We begin with a minibinder of 63 residues, three helices long in its working parts, placed against the lytic transglycosylase domain-containing protein from Sedimenticola. Enzymes of this family cut the sugar strands of the bacterial cell wall. Everything said here about structure or binding is computed: the poses are predicted, the verdicts are inferred from them, and nothing has been measured at the bench.

Target sequence: MDLPLLIEECNLGAPAEVVEAIVQVESRRLPYALGVNTRRGQAAPRWVRPKSLTEAVMVAVDLVSRGYSVDVGLMQVNSDNLARMGASIAEAFEPCRNIQLGSQIYLDAVAQVNGQGNVFPSPYSQMQGALSLYNTGSTWKGFSNGYVERVTHYIRYGVDPAASTMEVVFTVGRDEESLDDMAVDFR

Starting binder sequence: VTTQAEFAKLNDAEFKAVFGRELRRMLDAWLGSTSKEEKKKLKEDMEKLENAFKAEQRRRAAQ

The two are predicted to dock like this:
Amino acid sequence: MDLPLLIEECNLGAPAEVVEAIVQVESRRLPYALGVNTRRGQAAPRWVRPKSLTEAVMVAVDLVSRGYSVDVGLMQVNSDNLARMGASIAEAFEPCRNIQLGSQIYLDAVAQVNGQGNVFPSPYSQMQGALSLYNTGSTWKGFSNGYVERVTHYIRYGVDPAASTMEVVFTVGRDEESLDDMAVDFR
Amino acid sequence: VTTQAEFAKLNDAEFKAVFGRELRRMLDAWLGSTSKEEKKKLKEDMEKLENAFKAEQRRRAAQ
């Protein structure tokens, strides 16, 4: 996959270097990456890490039907955002469509930062706030969980210092295994 | 920490400005702090502030 070309063709006007960094940090450029989120008090779901696109779609749809939210594809677009935007889980796994959806969510986050009383007074700090919103839905939690730092580090240096260690949500089962294991939730 | 009731007394412009000012202050303090205890307190306060802001935001949207 030629990610720079894909971004050029599919990004909806977010800065290309930001989109590329989000893709790297969120999915490590794995177009069929799937994460699962649990709410406070919700039991960790039982699920099997998919080995194919068809499996990824089926697992993701099943998890949503059971009351979980999932993060889908290159930019780890959350299923609640997909529902709000009128997009299916299946289409969100398609690389170009994922970039369209994710870049729009990022642009919406930028607009929200700009509307919040100058919380972030510079273009750089506005990007940081938008990244926090993108990852967490919060203007500050992306700073405390390290997400903003990981993305901005990648933009500056071309490496993700946490590339060999990913944030993971406890999932069901000690028997769950995968290559690029624990790519179940980056939130 | 500003509560939802305190936010509710403000017009839309003031509501956003108060949130922005208070969150910026707390976030700057969190970023500059080396104290685990101070950072924990600041995280708790930022969560309360943001929850109050979002709750009032939802109330206004429902009107």

Consider how the starting design sits. In the predicted complex, helices 2 and 3 of the binder face a patch of the target built from helix residues G115, K141, F143 and S144 and from loop residues 116–121 and 137–140. Binder helix 2 supplies the greasy side: L23 lies against the target's W140, L27 against F120 and F143, and W30 against F143 and S144. Binder helix 3 is more polar. Its K43 rests on W140 and S144, and M46 covers W140 as well. E47 touches W140 and forms a salt bridge with K141. E50 hydrogen-bonds to S138, T139 and W140, including the backbone of T139, and K54 reaches the backbone of G137 with a hydrogen bond. So W140 is a hub, ringed by both oily and charged binder residues. We now change one binder residue at a time, always comparing with the running best, which at the outset is this design.

Take position 43, on helix 3. K43E likely makes the binder, relative to the running best, a much tighter binder, so it is carried forward. The lysine lay against W140 and S144; the glutamate keeps W140 but not S144, while L23 gains a contact with T139. The mutation swaps a positive charge for a negative one, and with the target's K141 in this neighborhood, a more favorable charge balance is a reasonable inference.

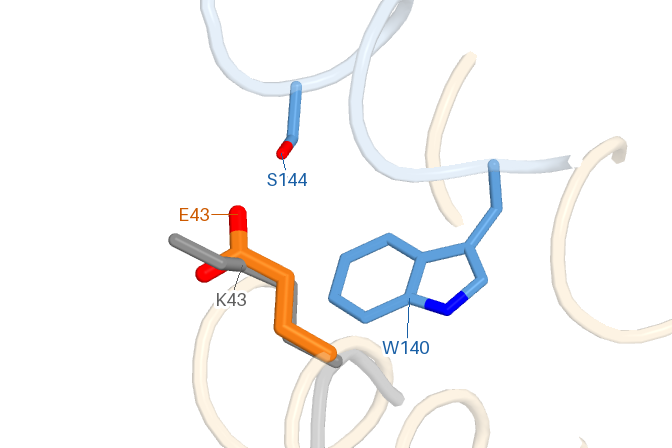
K43E on binder helix 3, with the old side chain in gray, the new one in orange and the target's W140 and S144 in blue. These views use one predicted model apiece and draw its polar contacts as dashes; a bond that most other predictions lack is treated as absent in the text.

The next candidate returns a positive charge to the same place. The E43R variant is a drop; it is predicted to bind the target far worse, and the running best keeps E43. The glutamate had rested on W140. With arginine the complex is no longer predicted with confidence, so no replacement contacts can be read. Arginine is long and positively charged, and that charge is the likely problem beside K141.

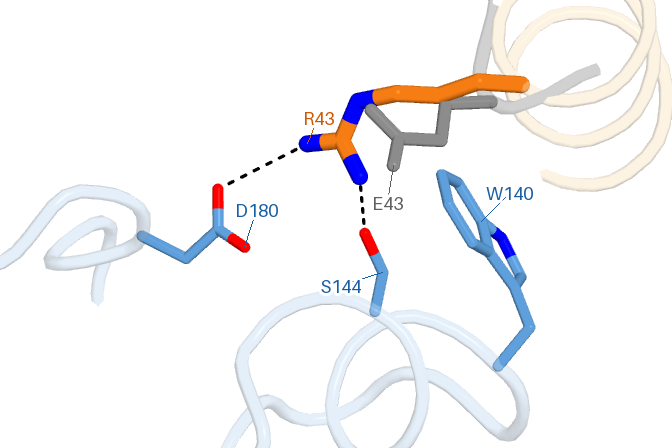
E43R on binder helix 3, shown with the target's W140, S144 and D180.

What if we remove the charge but keep the size? Introduce E43Q and what you get is a predicted decline in binding, plain rather than drastic; the mutation is not kept. Glutamine still lies against W140, just as glutamate did, so the listed contact cannot account for the loss. Since the two side chains are nearly the same size, the missing negative charge is the natural suspect.

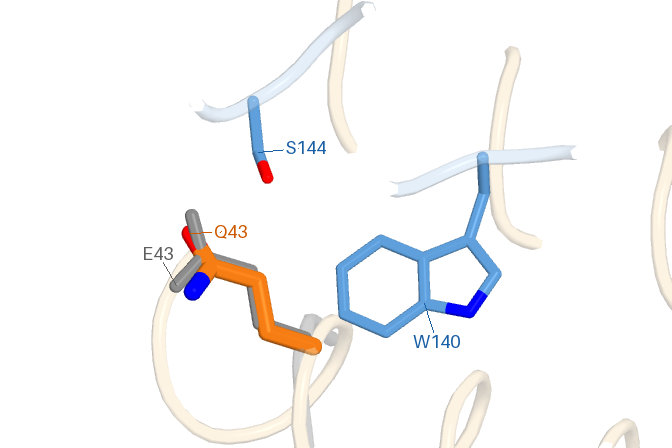
E43Q on binder helix 3, shown with the target's W140 and S144.

Move further along helix 3, to the edge of the interface. If F53L is made, the binder is expected to bind the target far worse, and F53 stays. The phenylalanine made only a glancing contact with Q116, and leucine makes no lasting one. Elsewhere, L23 trades T139 for V119, and K54 loses its hydrogen bond to the backbone of G137. Leucine is smaller and not aromatic, which may leave this end of the helix less well supported, though so slight a direct contact does not explain so large a drop.

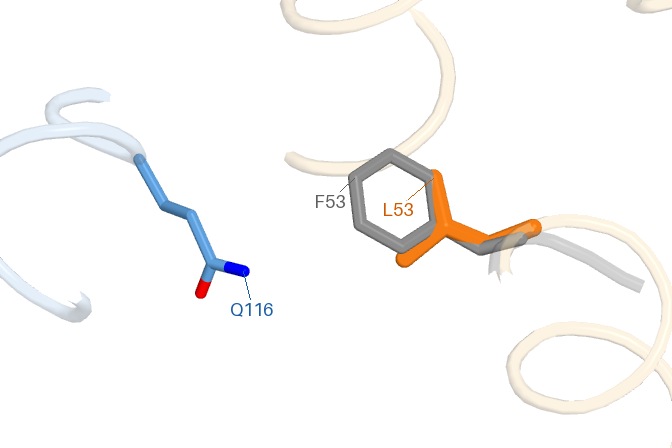
F53L on binder helix 3, shown with the target's Q116.

Position 50, also on helix 3, is where the binder's hydrogen bonds gather. E50R, compared with the running best, is predicted to reduce affinity for the target sharply, and it is set aside. The glutamate bonded to S138, W140 and the backbone of T139, and also lay against S138 and W140. The arginine variant yields no trustworthy placement. Reversing the charge removes a side chain that was bonding well, and probably puts a positive group near K141.

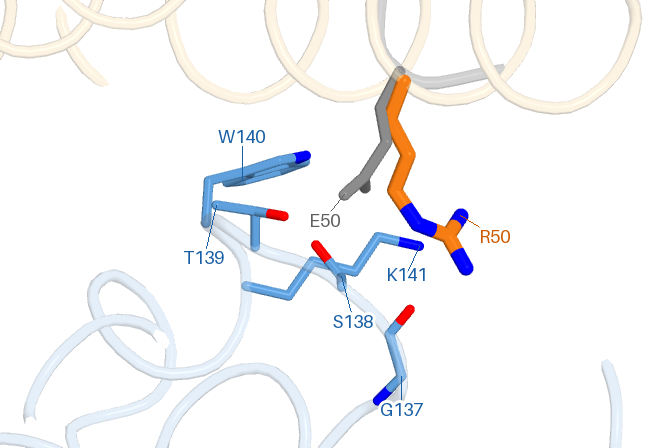
E50R on binder helix 3, laid onto the earlier design's pose, with the target's S138, T139, W140 and K141 among the residues drawn.

Now try a side chain with no charge at all. E50L likely makes the binder, relative to the running best, a much looser binder, so E50 remains. The same set of bonds to S138, T139 and W140 is at stake, and again the predicted complex loses its confidence. Leucine is nonpolar and cannot form side-chain hydrogen bonds, which suggests that grease is a poor substitute here.

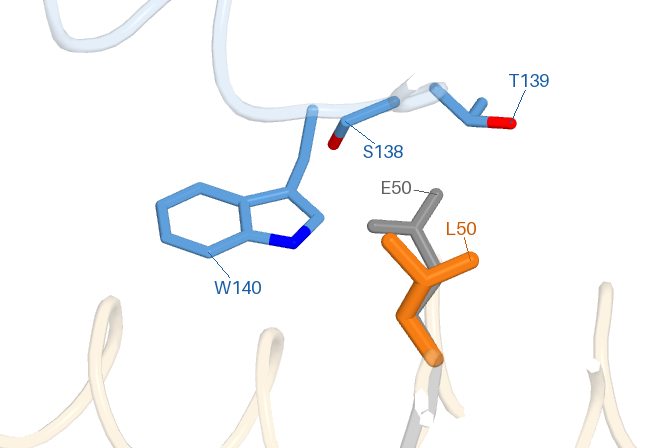
E50L on binder helix 3, laid onto the earlier design's pose, with the target's S138, T139 and W140.

Turn to helix 2 and a position that does not meet the target. The D28E variant is a keeper; it is predicted to bind the target better, and it becomes the running best. Neither aspartate nor glutamate at 28 has a lasting contact with the target. The one listed change is elsewhere, where L23 now also meets V119. The charge is the same and the side chain only slightly longer, so the contacts do not really explain the gain.

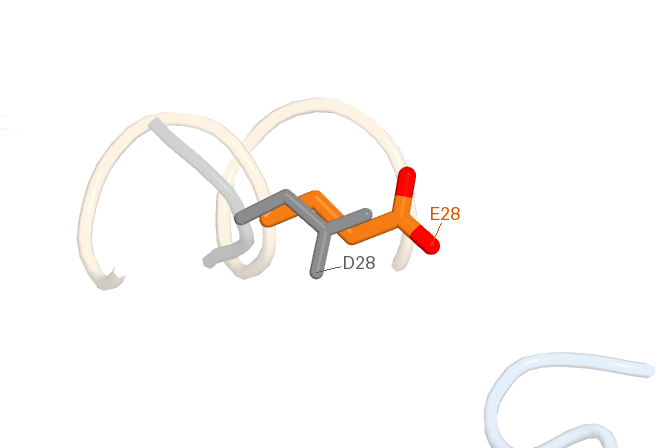
D28E on binder helix 2, where no target residue is close enough to be drawn.

Back on helix 3, consider the residue that pairs with K141. Introduce E47F and what you get is a predicted decline in binding; the mutation is dropped. Glutamate held a salt bridge with K141, whereas phenylalanine lies against W140 instead, and the whole pose shifts. An aromatic ring suits tryptophan well enough, but it carries no charge to answer the lysine, and that exchange seems unfavorable.

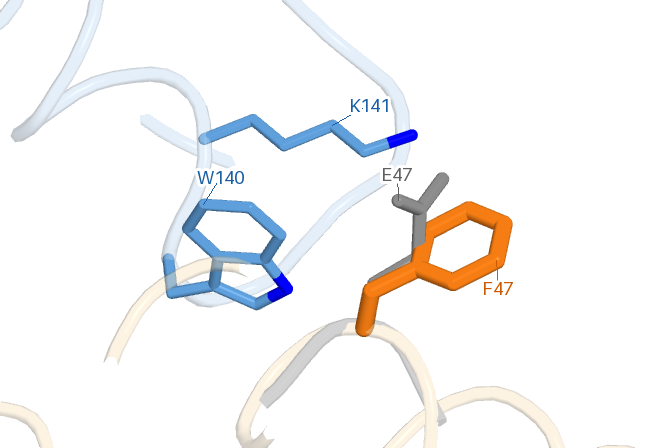
E47F on binder helix 3, shown with the target's W140 and K141.

Helix 1 sits away from the contacts described so far. If A5E is made, the binder is expected to bind the target about equally well, so the running best stands unchanged. Neither alanine nor glutamate at 5 touches the target in any lasting way. E47 does pick up contact with W140, but this brings no predicted benefit. A new charge this far from the interface plausibly has little to act on.

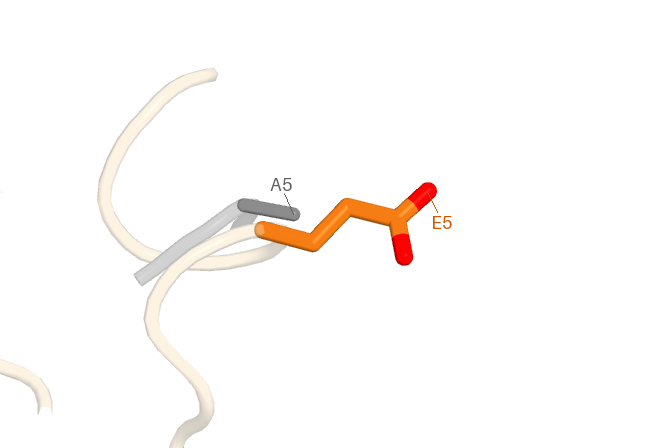
A5E on binder helix 1, where no target residue is close enough to be drawn.

Near the start of helix 2, a phenylalanine leans on the target's Q116. F19L, compared with the running best, is predicted to reduce affinity for the target greatly, and F19 is retained. With leucine the predicted complex is no longer reliable, so we cannot say what L19 would touch. Leucine is still hydrophobic but smaller, and it lacks the ring; the loss hints that bulk or aromaticity matters here.

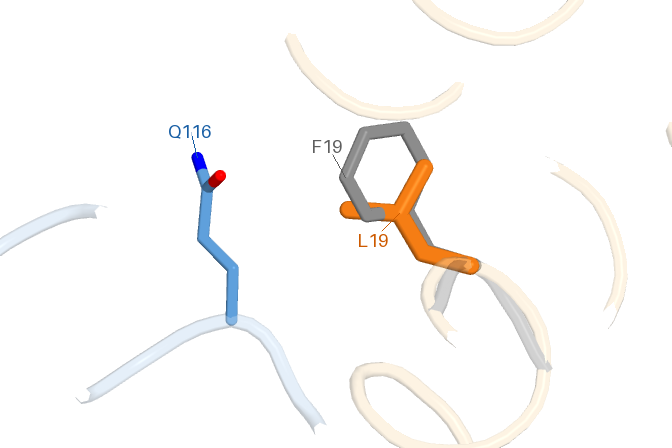
F19L on binder helix 2, laid onto the earlier design's pose, with the target's Q116.

Close by on the same helix, K16 brushes G115, Q116 and G117. K16N likely makes the binder, relative to the running best, neither tighter nor looser, and it is not adopted. Asparagine grazes the same three residues, and E47 again gains contact with W140. A shorter, uncharged side chain does as well as lysine, which suggests that the lysine's charge contributes little at this margin.

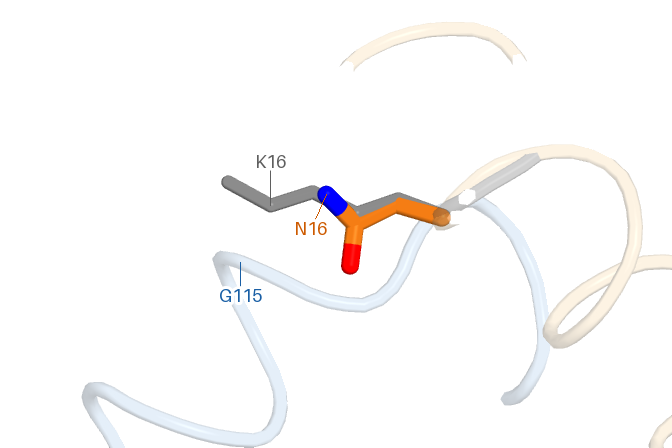
K16N on binder helix 2, with the old binder laid onto the new pose and the target's G115 drawn.

L23 lies in the middle of the binding face, against V119, T139 and W140. The L23M variant is a keeper; it is predicted to bind the target better, and it is carried forward. Methionine holds V119 and W140 but gives up T139. Around it, F19 gains V119 and E47 gains W140. Methionine is nonpolar like leucine, but longer and more flexible, so it may fit this oily spot more easily.

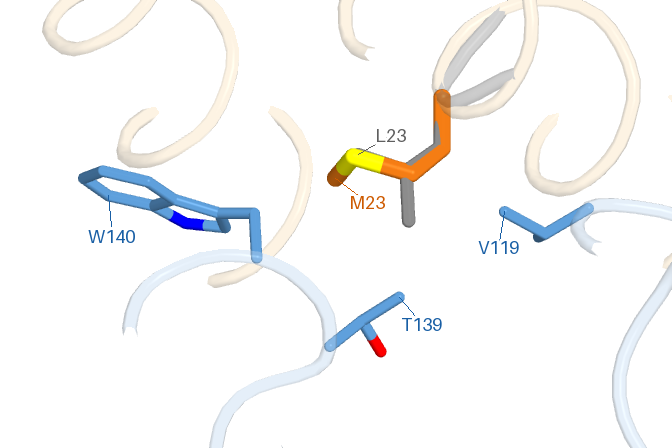
L23M on binder helix 2, with the old binder laid onto the new pose and the target's V119, T139 and W140.

Position 43 is worth revisiting in this changed background, where E43 both touches W140 and hydrogen-bonds to S144. Introduce E43K and what you get is a predicted decline in binding, so glutamate stays. Lysine lies against W140 and S144 but has no listed hydrogen bond. Contact is kept while the sign of the charge flips, which again points to a preference for negative charge.

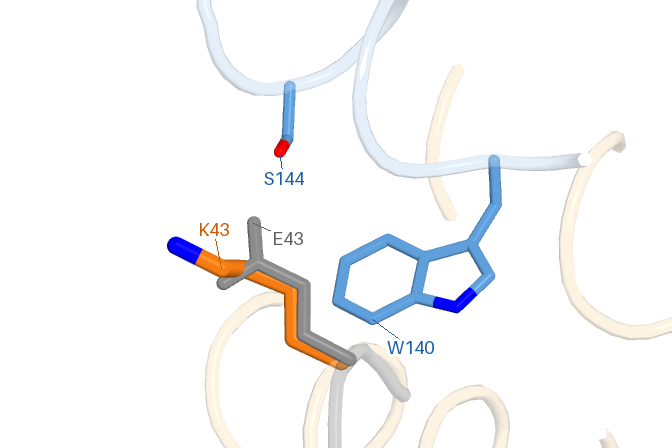
E43K on binder helix 3, shown with the target's W140 and S144.

Does an aromatic residue do any better at position 50? If E50F is made, the binder is expected to bind the target far worse, and the running best is unchanged. Glutamate bonded to S138, T139 and W140; phenylalanine merely lies against G137, S138 and T139. K54 also loses its bond to the backbone of G137. The ring finds plenty to touch, but its side chain cannot replace those hydrogen bonds.

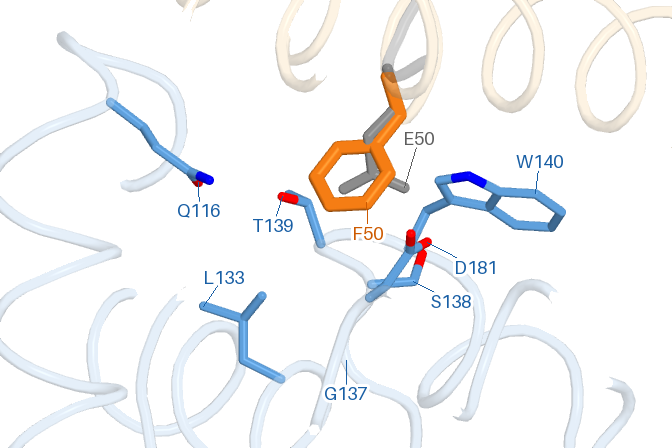
E50F on binder helix 3, with the target's G137, S138, T139 and W140 among the residues drawn.

Leucine can be asked the same question again, now that residues 23 and 28 differ. E50L, compared with the running best, is predicted to reduce affinity for the target sharply, and it is discarded. The bonds to S138, T139 and W140 have no nonpolar equivalent, and the complex once more fails to settle into a believable arrangement. The altered surroundings do not make leucine acceptable.

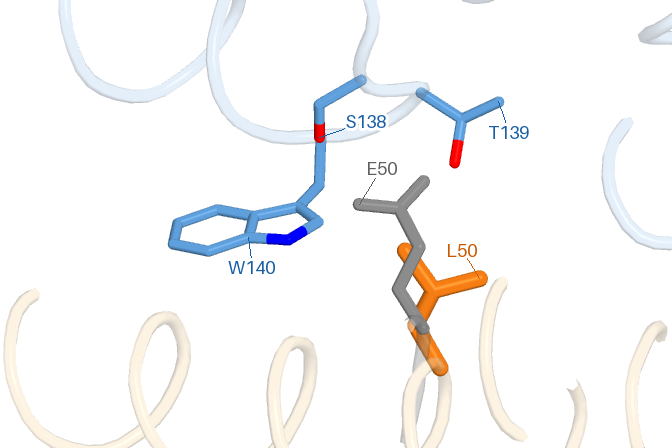
E50L on binder helix 3 in the later background, shown with the target's S138, T139 and W140.

Finally, look toward the far end of helix 3. R58K likely makes the binder, relative to the running best, neither tighter nor looser, so R58 is left in place. Neither side chain has a lasting contact with the target. Both are long and positively charged, so a near-identical result is unsurprising.

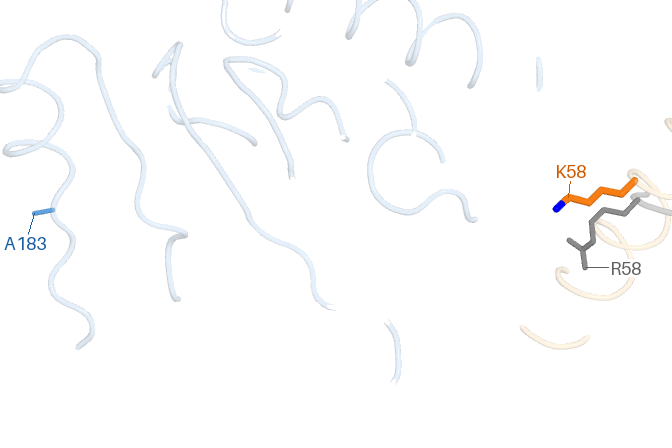
R58K on binder helix 3, shown with the target's A183.

The overall best is therefore the starting design with K43E, D28E and L23M, and it is predicted to bind far better than the start.

Final binder sequence: VTTQAEFAKLNDAEFKAVFGREMRRMLEAWLGSTSKEEKKKLEEDMEKLENAFKAEQRRRAAQ

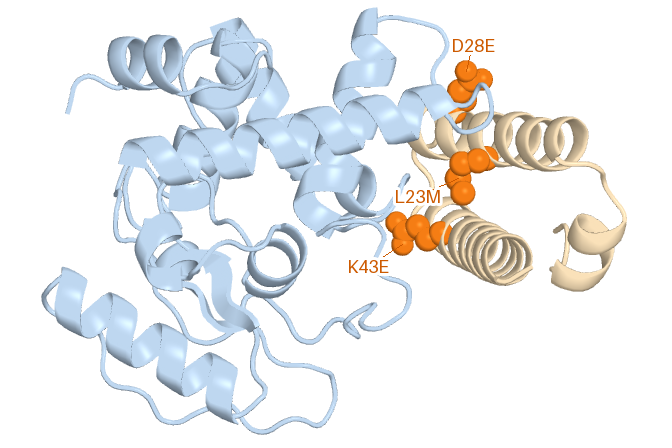
The whole final complex, with the target in pale blue, the binder in pale orange and the side chains that differ from the start as orange spheres.

What does this target want from a binder? The predictions favor a greasy helix 2 set against a selectively acidic helix 3. On helix 2, F19, M23, L27 and W30 cover V119, W140, F120 and F143, with R24 near V119 and P121. Keep phenylalanine at 19, since leucine fares far worse, and prefer methionine to leucine at 23. L27 and W30, like M46 on helix 3, were never varied, so their value is read from contacts alone.

On helix 3, E50 is the clearest requirement: arginine, leucine and phenylalanine are all predicted to be far worse, so this position wants a side chain that is acidic and can hydrogen-bond to S138, T139 and W140. Position 43 also favors glutamate, with glutamine and lysine worse and arginine far worse. At 47, glutamate facing K141 is preferred to phenylalanine, though only that one swap was tried. Keep F53 too, even though its contact is slight and the reason for its importance unclear. K54 was not tested, but its bond to G137 is missing in two of the poor variants, so it is sensible to preserve it.

Glutamate at 28 is favored over aspartate without a clear contact to explain it. Positions 5, 16 and 58 tolerated the single change tried at each, which makes them reasonable places to adjust other properties. Above all, avoid putting positive charge at 43 or 50, and avoid trading the acidic residues around W140 and K141 for grease: more surface in contact is not, by these predictions, the same as better binding.